The starting design is a 64-residue minibinder that lays its second helix and the loop after it against pyridoxamine 5'-phosphate oxidase from Planctomycetota. Every structure and binding effect described here is computed, not measured.

Target sequence: MAKLPEEVKSAIEKQDVIPVATSDQDCMPNVVYIAYLKVMDDETILIADNYLDKTRKNILSNGNISFVVHDDDKGSYQIKGKAQRFTEGEMFEEVKKWVSDKLPKEAAVVMKVEKVYNGAKWIS

Starting binder: MREELERELAEADEELSYLRARLAASSDPEAREFYRSGIRETIVIRALLVSQLTGEPPEFAAQP

This is the structural model for those sequences.
């Protein structure tokens, strides 16, 4: 597992939506914007599943996941890892607290960070 | 049913416009987070409404 640098955590927290990539068993990519994505700790990202469809199916099939964030001063970061989907437990309870009662809150998607890049450079 | 969904979509768009204007005008960190939270919520609500109107999955309807 890789640790998220402070500058990457800061960049994530500034975003309203983040483009998140997954793939199916045939390596066909799917990229969608996610509104509820936050850092839980140095190695863990929590995503709320309010309306996932192909992204959910991809995660259930192989768990490969990546996203990018941009910082006006420091450039772009790419984060790669493995995701698991939960409909109960501690992370699901966190989604229920974090996300408005108005929204579906179907599941928690927990991403374990494996690699962090700034541009082409692997930094963690 | 469709007419009500279209009214709700228009309301969501108005809410996004309002919240983005409030965010841009705010310098207080607590106020800014309040508006950002509302924006995220409204983006998801909007995506669900667009999905109902178009038949497309909501994850394709979400926008920055």
């Amino acid at each position: 597992m890789a640790k998220l640098p402070e500058e990457v955590k800061s960049a994530i927290e500034k975003q309203d939506v983040i483009p998140v990539a997954t793939s199916d068993q045939d390596c066909m990519p799917n990229v969608v914007y996610i509104a509820y994505l936050k850092v839980m700790d140095d190695e863990t990202i929590l995503i709320a599943d309010n309306y996932l469809d192909k992204t959910r199916k991809n995660i259930l099939s192989n768990g490969n996941i990546s996203f990018v964030v941009h910082d006006d001063d420091k450039g772009s970061y790419q984060i790669k890892g493995k995701a698991q989907r939960f409909t109960e437990g501690e992370m699901f309870e966190e989604v229920k607290k974090w996300v408005s009662d108005k929204l579906p809150k179907e599941a928690a998607v927990v991403m374990k960070v494996e690699k962090v890049y700034n541009g082409a450079k692997w930094i963690s | 049913m469709r007419e009500e969904l279209e009214r709700e979509l228009a309301e969501a768009d108005e809410e996004l416009s309002y919240l983005r204007a409030r965010l841009a005008a705010s310098s207080d960190p607590e106020a800014r987070e309040f508006y950002r939270s509302g924006i995220r919520e409204t983006i998801v609500i909007r995506a669900l409404l667009v999905s109902q109107l178009t038949g497309e999955p909501p994850e394709f309807a979400a926008q920055p």

The helix runs past the target's Asp16, Val17, Tyr36 and Tyr51, while the loop reaches the target's Asp53 to Thr55 and ends near its Tyr33. Each design is compared with the reference, the best design so far, which begins as this sequence.

Q: The binder's loop residue Glu59 hydrogen-bonds to the target's Asn30, Thr55 and the backbone of Asp53 to Thr55. True or false: p.Glu59Tyr makes a weaker binder?

A: True, it is predicted to be far weaker, with no reliable placement on the target. A carboxylate can accept hydrogen bonds from several backbone NH groups at once, which tyrosine probably cannot imitate.

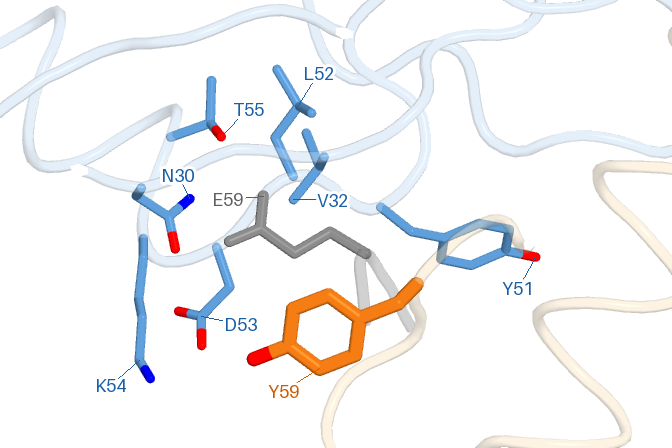
The p.Glu59Tyr mutation near the target's Asn30 and Asp53 to Thr55, with the old side chain gray, the new one orange and target residues blue. Dashes in these pictures mark polar contacts in a single prediction; the text goes by what most predictions agree on, which may be fewer bonds.

Q: Arg40, in the binder's second helix, rests against the target's Ala35 and Tyr36. What does p.Arg40Tyr do to binding?

A: It severely impairs predicted binding and leaves the docking uncertain. A rigid ring may not fit where the long, flexible arginine does.

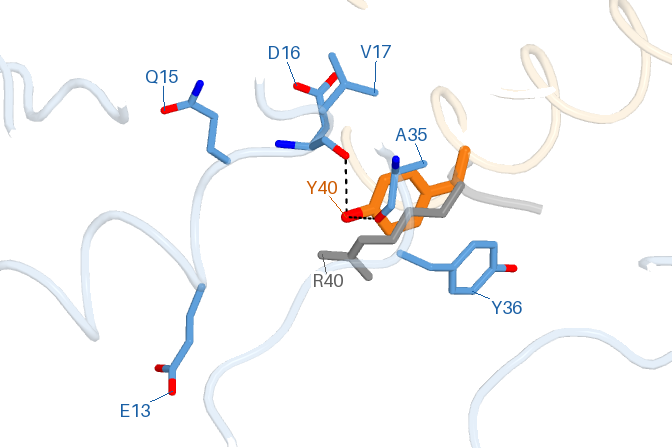
The p.Arg40Tyr mutation beside the target's Asp16, Ala35 and Tyr36.

Q: The binder's last residue, Pro64, touches the target's Val17 and Tyr33. Does p.Pro64Glu do anything to binding?

A: Yes, it is expected to weaken it. No dependable bound structure emerges, but this hydrophobic patch plausibly suits a proline ring better than a charge.

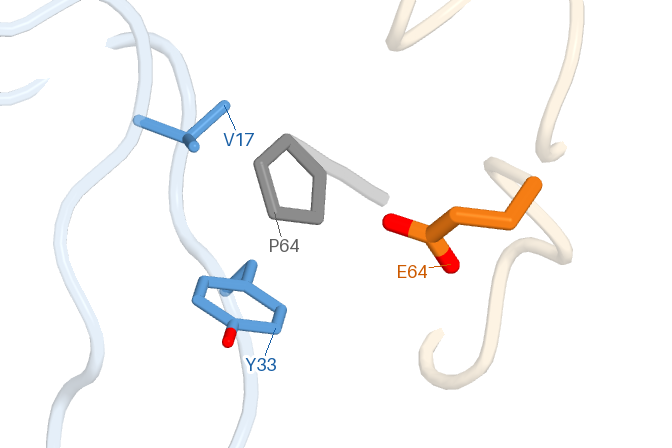
The p.Pro64Glu mutation, overlaid on the reference pose, by the target's Val17 and Tyr33.

Q: Leu48, on the binder's second helix, contacts the target's Tyr51 and Pro104. Does p.Leu48Ala compromise binding?

A: No, it is a predicted improvement and becomes the reference. Ala48 keeps only the Tyr51 contact. Elsewhere, the binder's Arg20 replaces its Arg36 in a salt bridge to the target's Asp16, and its Arg40 gains a hydrogen bond to the backbone of the target's Glu13. A few other contacts come and go, suggesting that the smaller side chain lets the helix settle differently.

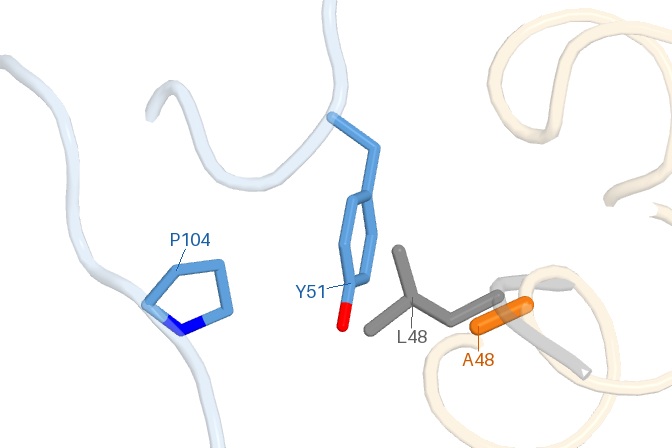
The p.Leu48Ala mutation with the target's Tyr51 and Pro104.

Q: Pro58, in the binder's loop, leans on the target's Tyr51. True or false: p.Pro58Ile weakens binding?

A: True, modelled binding drops. Ile58 still reaches Tyr51 and the binder's Gln63 picks up the target's Tyr33, but the binder's Pro64 loses both its partners, and its Glu59 sits less snugly on the target's Thr55. Proline's rigidity probably helps hold the loop in shape.

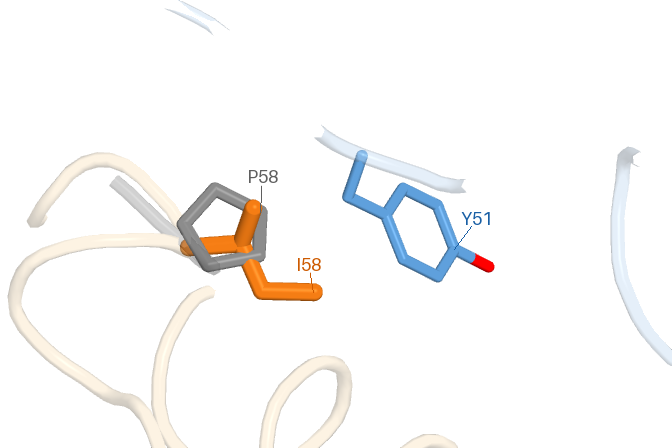
The p.Pro58Ile mutation next to the target's Tyr51.

Q: In the reference, the binder's Arg40 bonds to the target's backbone at Glu13 and Gln15, and its Glu41 to the target's Ser100 and Lys102. Its Ala48 meets the target's Tyr51, and its Glu59 grips the Asp53 to Thr55 backbone. What happens with p.Arg40Tyr, p.Glu41Asp, p.Ala48Ser and p.Glu59Lys together?

A: Predicted binding falls sharply, and the binder finds no settled position. The blame cannot be divided, though p.Arg40Tyr was already damaging alone, and lysine cannot accept glutamate's hydrogen bonds.

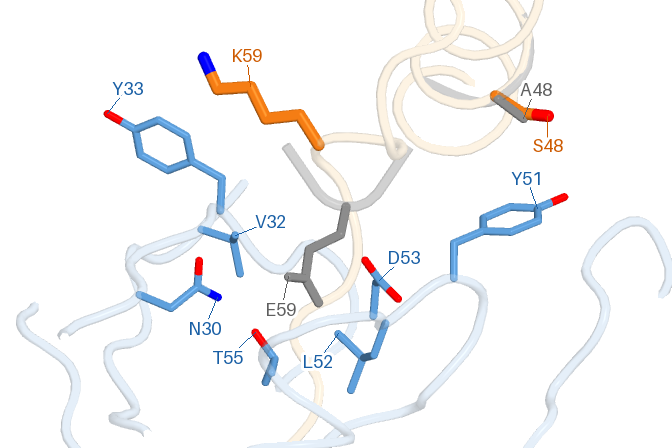
The p.Glu59Lys and p.Ala48Ser mutations, overlaid on the reference pose, near the target's Tyr51, Asp53 and Thr55.

Q: Besides hydrogen-bonding, the binder's Glu59 lies against the target's Val32 and Leu52. Does p.Glu59Met make any difference?

A: Yes, computed binding is much weaker, with no trustworthy pose. Methionine has similar reach and could offer hydrophobic contact, so the missing carboxylate is the likely problem.

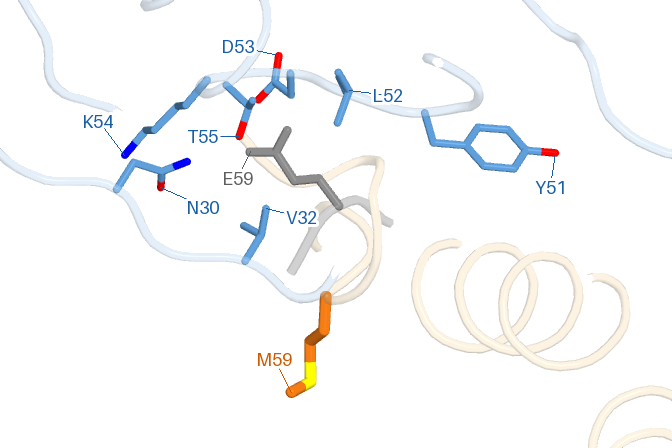
The p.Glu59Met mutation among the target's Val32, Leu52 and Asp53 to Thr55.

Q: Glu41, on the binder's second helix, hydrogen-bonds to the target's Ser100 and forms a salt bridge with its Lys102. Does p.Glu41Trp compromise binding?

A: Yes, badly, in the prediction, and the complex is left ill-defined. Tryptophan removes the charge and adds considerable bulk at a polar site, and either could be responsible.

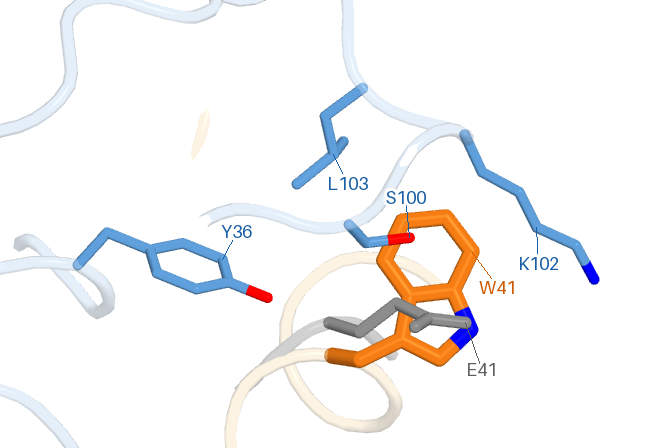
The p.Glu41Trp mutation facing the target's Ser100 and Lys102.

Q: The binder's Ile43 covers the target's Asp16 and Val17, near the backbone bonds made by Arg40. The binder's Pro58 and Pro64 rest on the target's Tyr51 and Tyr33, respectively. True or false: combining p.Arg40Tyr, p.Ile43Val, p.Pro58Val and p.Pro64Gln weakens binding?

A: True, the predicted loss is large, and no clear binding mode remains. Tyrosine at position 40 could be enough to explain it, so this design says little about the other mutations.

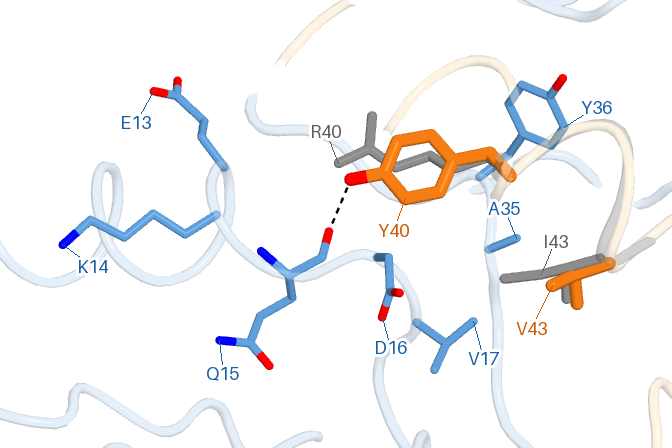
The p.Arg40Tyr and p.Ile43Val mutations along the target's Glu13 to Val17.

Q: The binder's Arg36 hydrogen-bonds to the backbone of the target's Lys14. Its Arg40 and Glu59 also bond to target backbone, and its Pro64 touches the target's Val17 and Tyr33. How do p.Arg36Met, p.Arg40Met, p.Glu59Asp and p.Pro64Tyr jointly affect binding?

A: They are expected to impair it greatly, and the binder cannot be placed with confidence. Methionine lacks arginine's hydrogen-bond donors, and aspartate may be too short to stand in for glutamate, but neither effect is isolated here.

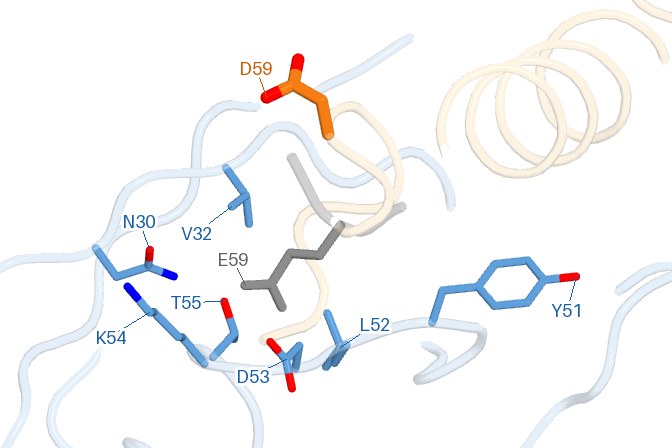
The p.Glu59Asp mutation, overlaid on the reference pose, by the target's Asn30 and Asp53 to Thr55.

Q: Ile39, in the binder's second helix, sits against the target's Asp16. Does p.Ile39Lys change binding at all?

A: Yes, it weakens modelled binding. Lys39 does form a salt bridge with Asp16, as does the binder's Arg36. However, the binder's Arg20 and Ile43 lose their contacts with Asp16, and its Arg40 lets go of the target's Glu13. The new charge pair seems to displace a better arrangement.

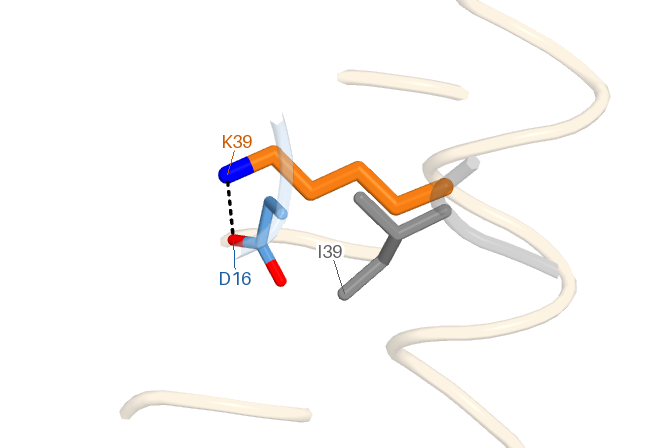
The p.Ile39Lys mutation beside the target's Asp16.

Q: The binder's loop residues Pro57 and Ala62 only graze the target's Asp53 and Tyr33, respectively, while its Arg40 and Glu59 bond to target backbone. Do p.Arg40Gly, p.Pro57Glu, p.Glu59Ile and p.Ala62Ile together compromise binding?

A: Yes, the design is predicted to be far worse, without a credible docked structure. Losing the hydrogen bonds of Arg40 and Glu59 is the likeliest cause, and could mask whatever the other mutations do.

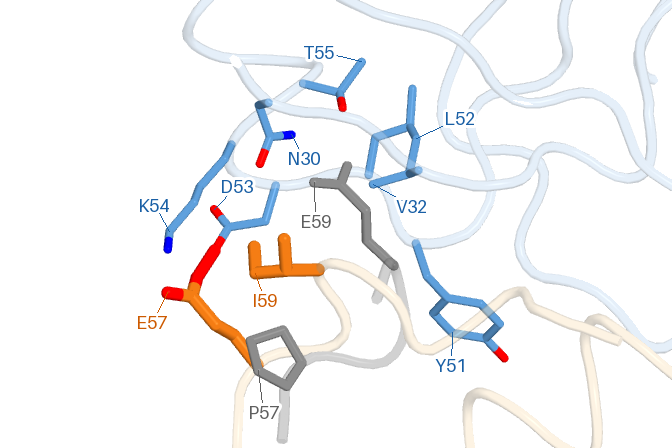
The p.Glu59Ile and p.Pro57Glu mutations near the target's Tyr51 to Thr55.

Q: The binder's Ile43 and Pro64 share the target's Val17, its Pro58 meets the target's Tyr51, and its Glu59 holds the Asp53 to Thr55 backbone. True or false: a design with p.Ile43Phe, p.Pro58Ala, p.Glu59Leu and p.Pro64Asp binds more weakly?

A: True, computed binding is far poorer and its geometry unresolved. Removing the carboxylate at position 59 and putting an acid at 64 both echo earlier losses, though individual contributions are unknown.

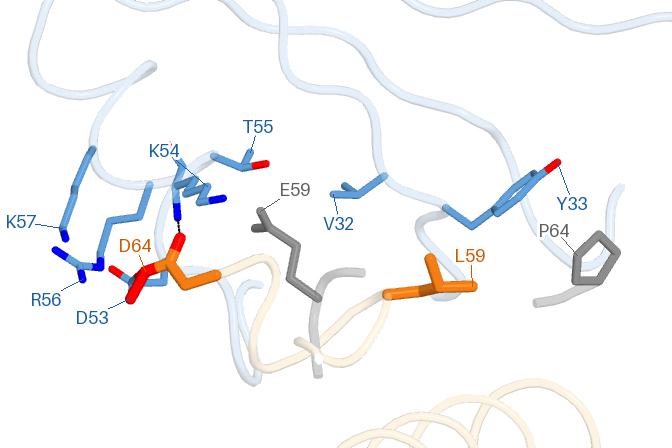
The p.Glu59Leu and p.Pro64Asp mutations with the target's Val32, Tyr33 and Asp53 to Lys57.

Q: The binder's Ile43 fits against the target's Asp16 and Val17. What does p.Ile43Leu do on its own?

A: It greatly impairs predicted binding. Leu43 leaves Asp16 and only brushes Val17. The binder's Arg40 loses its bonds to the target's Glu13 and Gln15, and the Asp16 salt bridge passes from the binder's Arg20 back to Arg36. Leucine and isoleucine are the same size, so the position of the branch appears to matter.

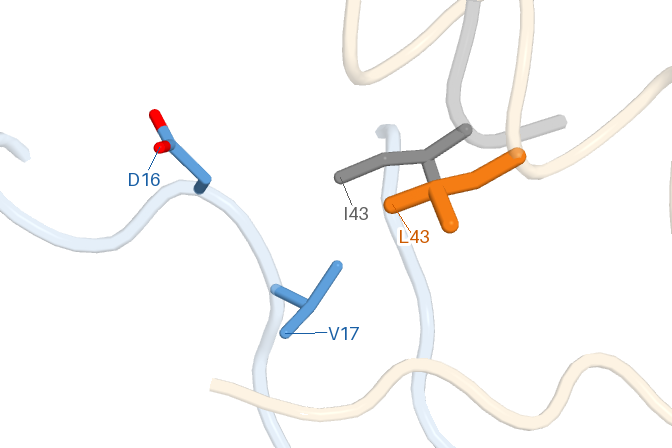
The p.Ile43Leu mutation over the target's Asp16 and Val17.

Q: Ile45, on the same binder helix, touches the target's Lys102. Does p.Ile45Leu do anything to binding?

A: Not really: it is predicted to be about neutral and is not kept. Leu45 retains Lys102 and adds the target's Leu103, so this position seems tolerant of either shape.

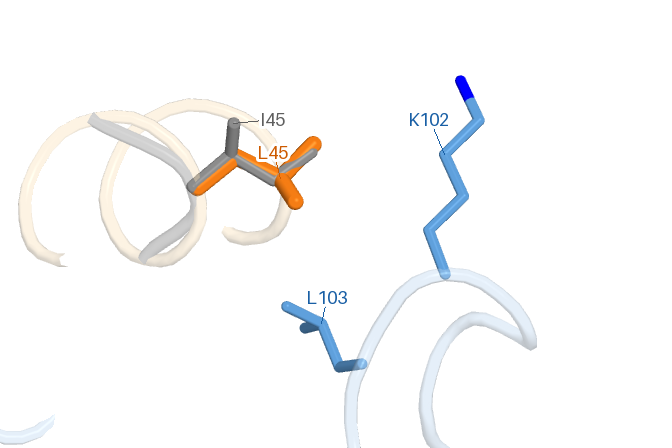
The p.Ile45Leu mutation by the target's Lys102 and Leu103.

Q: Ala62, in the binder's loop, just skims the target's Tyr33. Does p.Ala62Ile alone compromise binding?

A: No, modelled binding improves, and this becomes the reference. Ile62 nestles against the target's Val17 and Tyr33, and the binder's Pro57 regains contact with the target's Asp53. The larger side chain probably covers hydrophobic surface that alanine could hardly reach.

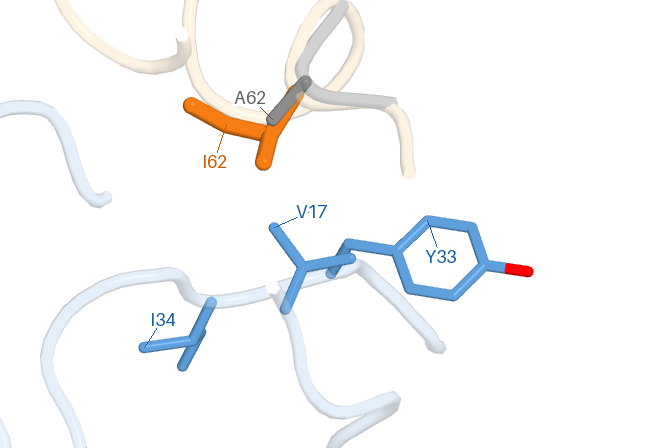
The p.Ala62Ile mutation near the target's Val17, Tyr33 and Ile34.

Q: The binder's Glu8, in the first helix, and its loop residues Glu56 and Phe60 have no consistent target contact in the reference. Its Ser37, in the second helix, lightly touches the target's Tyr36. True or false: p.Glu8Arg, p.Ser37Ala, p.Glu56Ile and p.Phe60Asp together weaken binding?

A: False, predicted binding strengthens, and all four are kept. The binder's Asp60 and Glu59 both gain salt bridges to the target's Lys54, while Arg8, Ala37 and Ile56 add no contacts. Charge pairing is a plausible explanation, but no design separates these mutations.

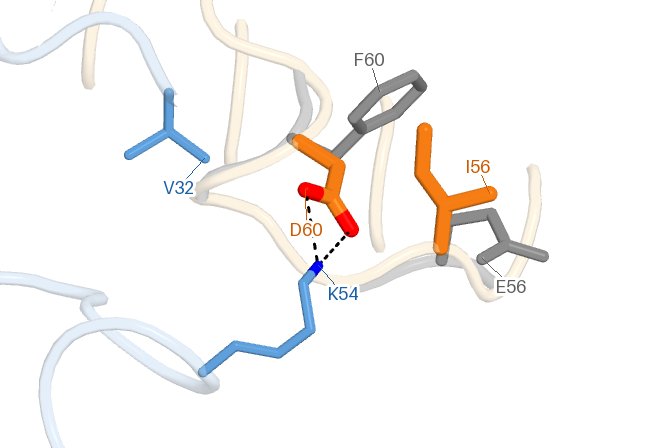
The p.Phe60Asp and p.Glu56Ile mutations with the target's Val32 and Lys54.

That design is the best overall, with a confidently modelled interface and far better predicted binding than the start. It carries p.Glu8Arg, p.Ser37Ala, p.Leu48Ala, p.Glu56Ile, p.Phe60Asp and p.Ala62Ile.

Final binder: MREELERRLAEADEELSYLRARLAASSDPEAREFYRAGIRETIVIRAALVSQLTGIPPEDAIQP

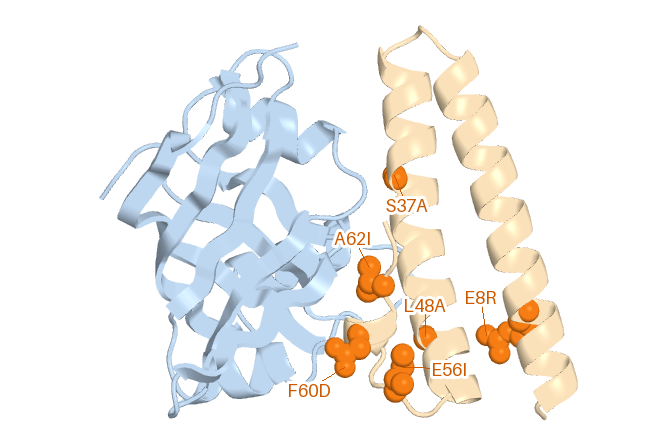
The final complex, with the target pale blue, the binder pale orange and side chains that differ from the start as orange spheres.

The predictions favor a binder with well-placed polar anchors: Glu59 for the backbone of the target's Asp53 to Thr55, Arg40 for the backbone of its Glu13 and Gln15, and Glu41 for its Ser100 and Lys102. An acid at binder position 60, near the target's Lys54, may help too.

Around those anchors, they favor hydrophobic side chains of the right shape. The binder's Ile43, Ile62 and Pro64 cover the target's Val17, with the latter two also on its Tyr33, while a small Ala48 and a rigid Pro58 suit the target's Tyr51. Binder position 45 takes isoleucine or leucine.

The predictions argue against trading the polar anchors for aromatic or hydrophobic residues, and against leucine at binder position 43, isoleucine at 58 or glutamate at 64. They also disfavor lysine at 39, where a new salt bridge comes at the expense of neighboring contacts.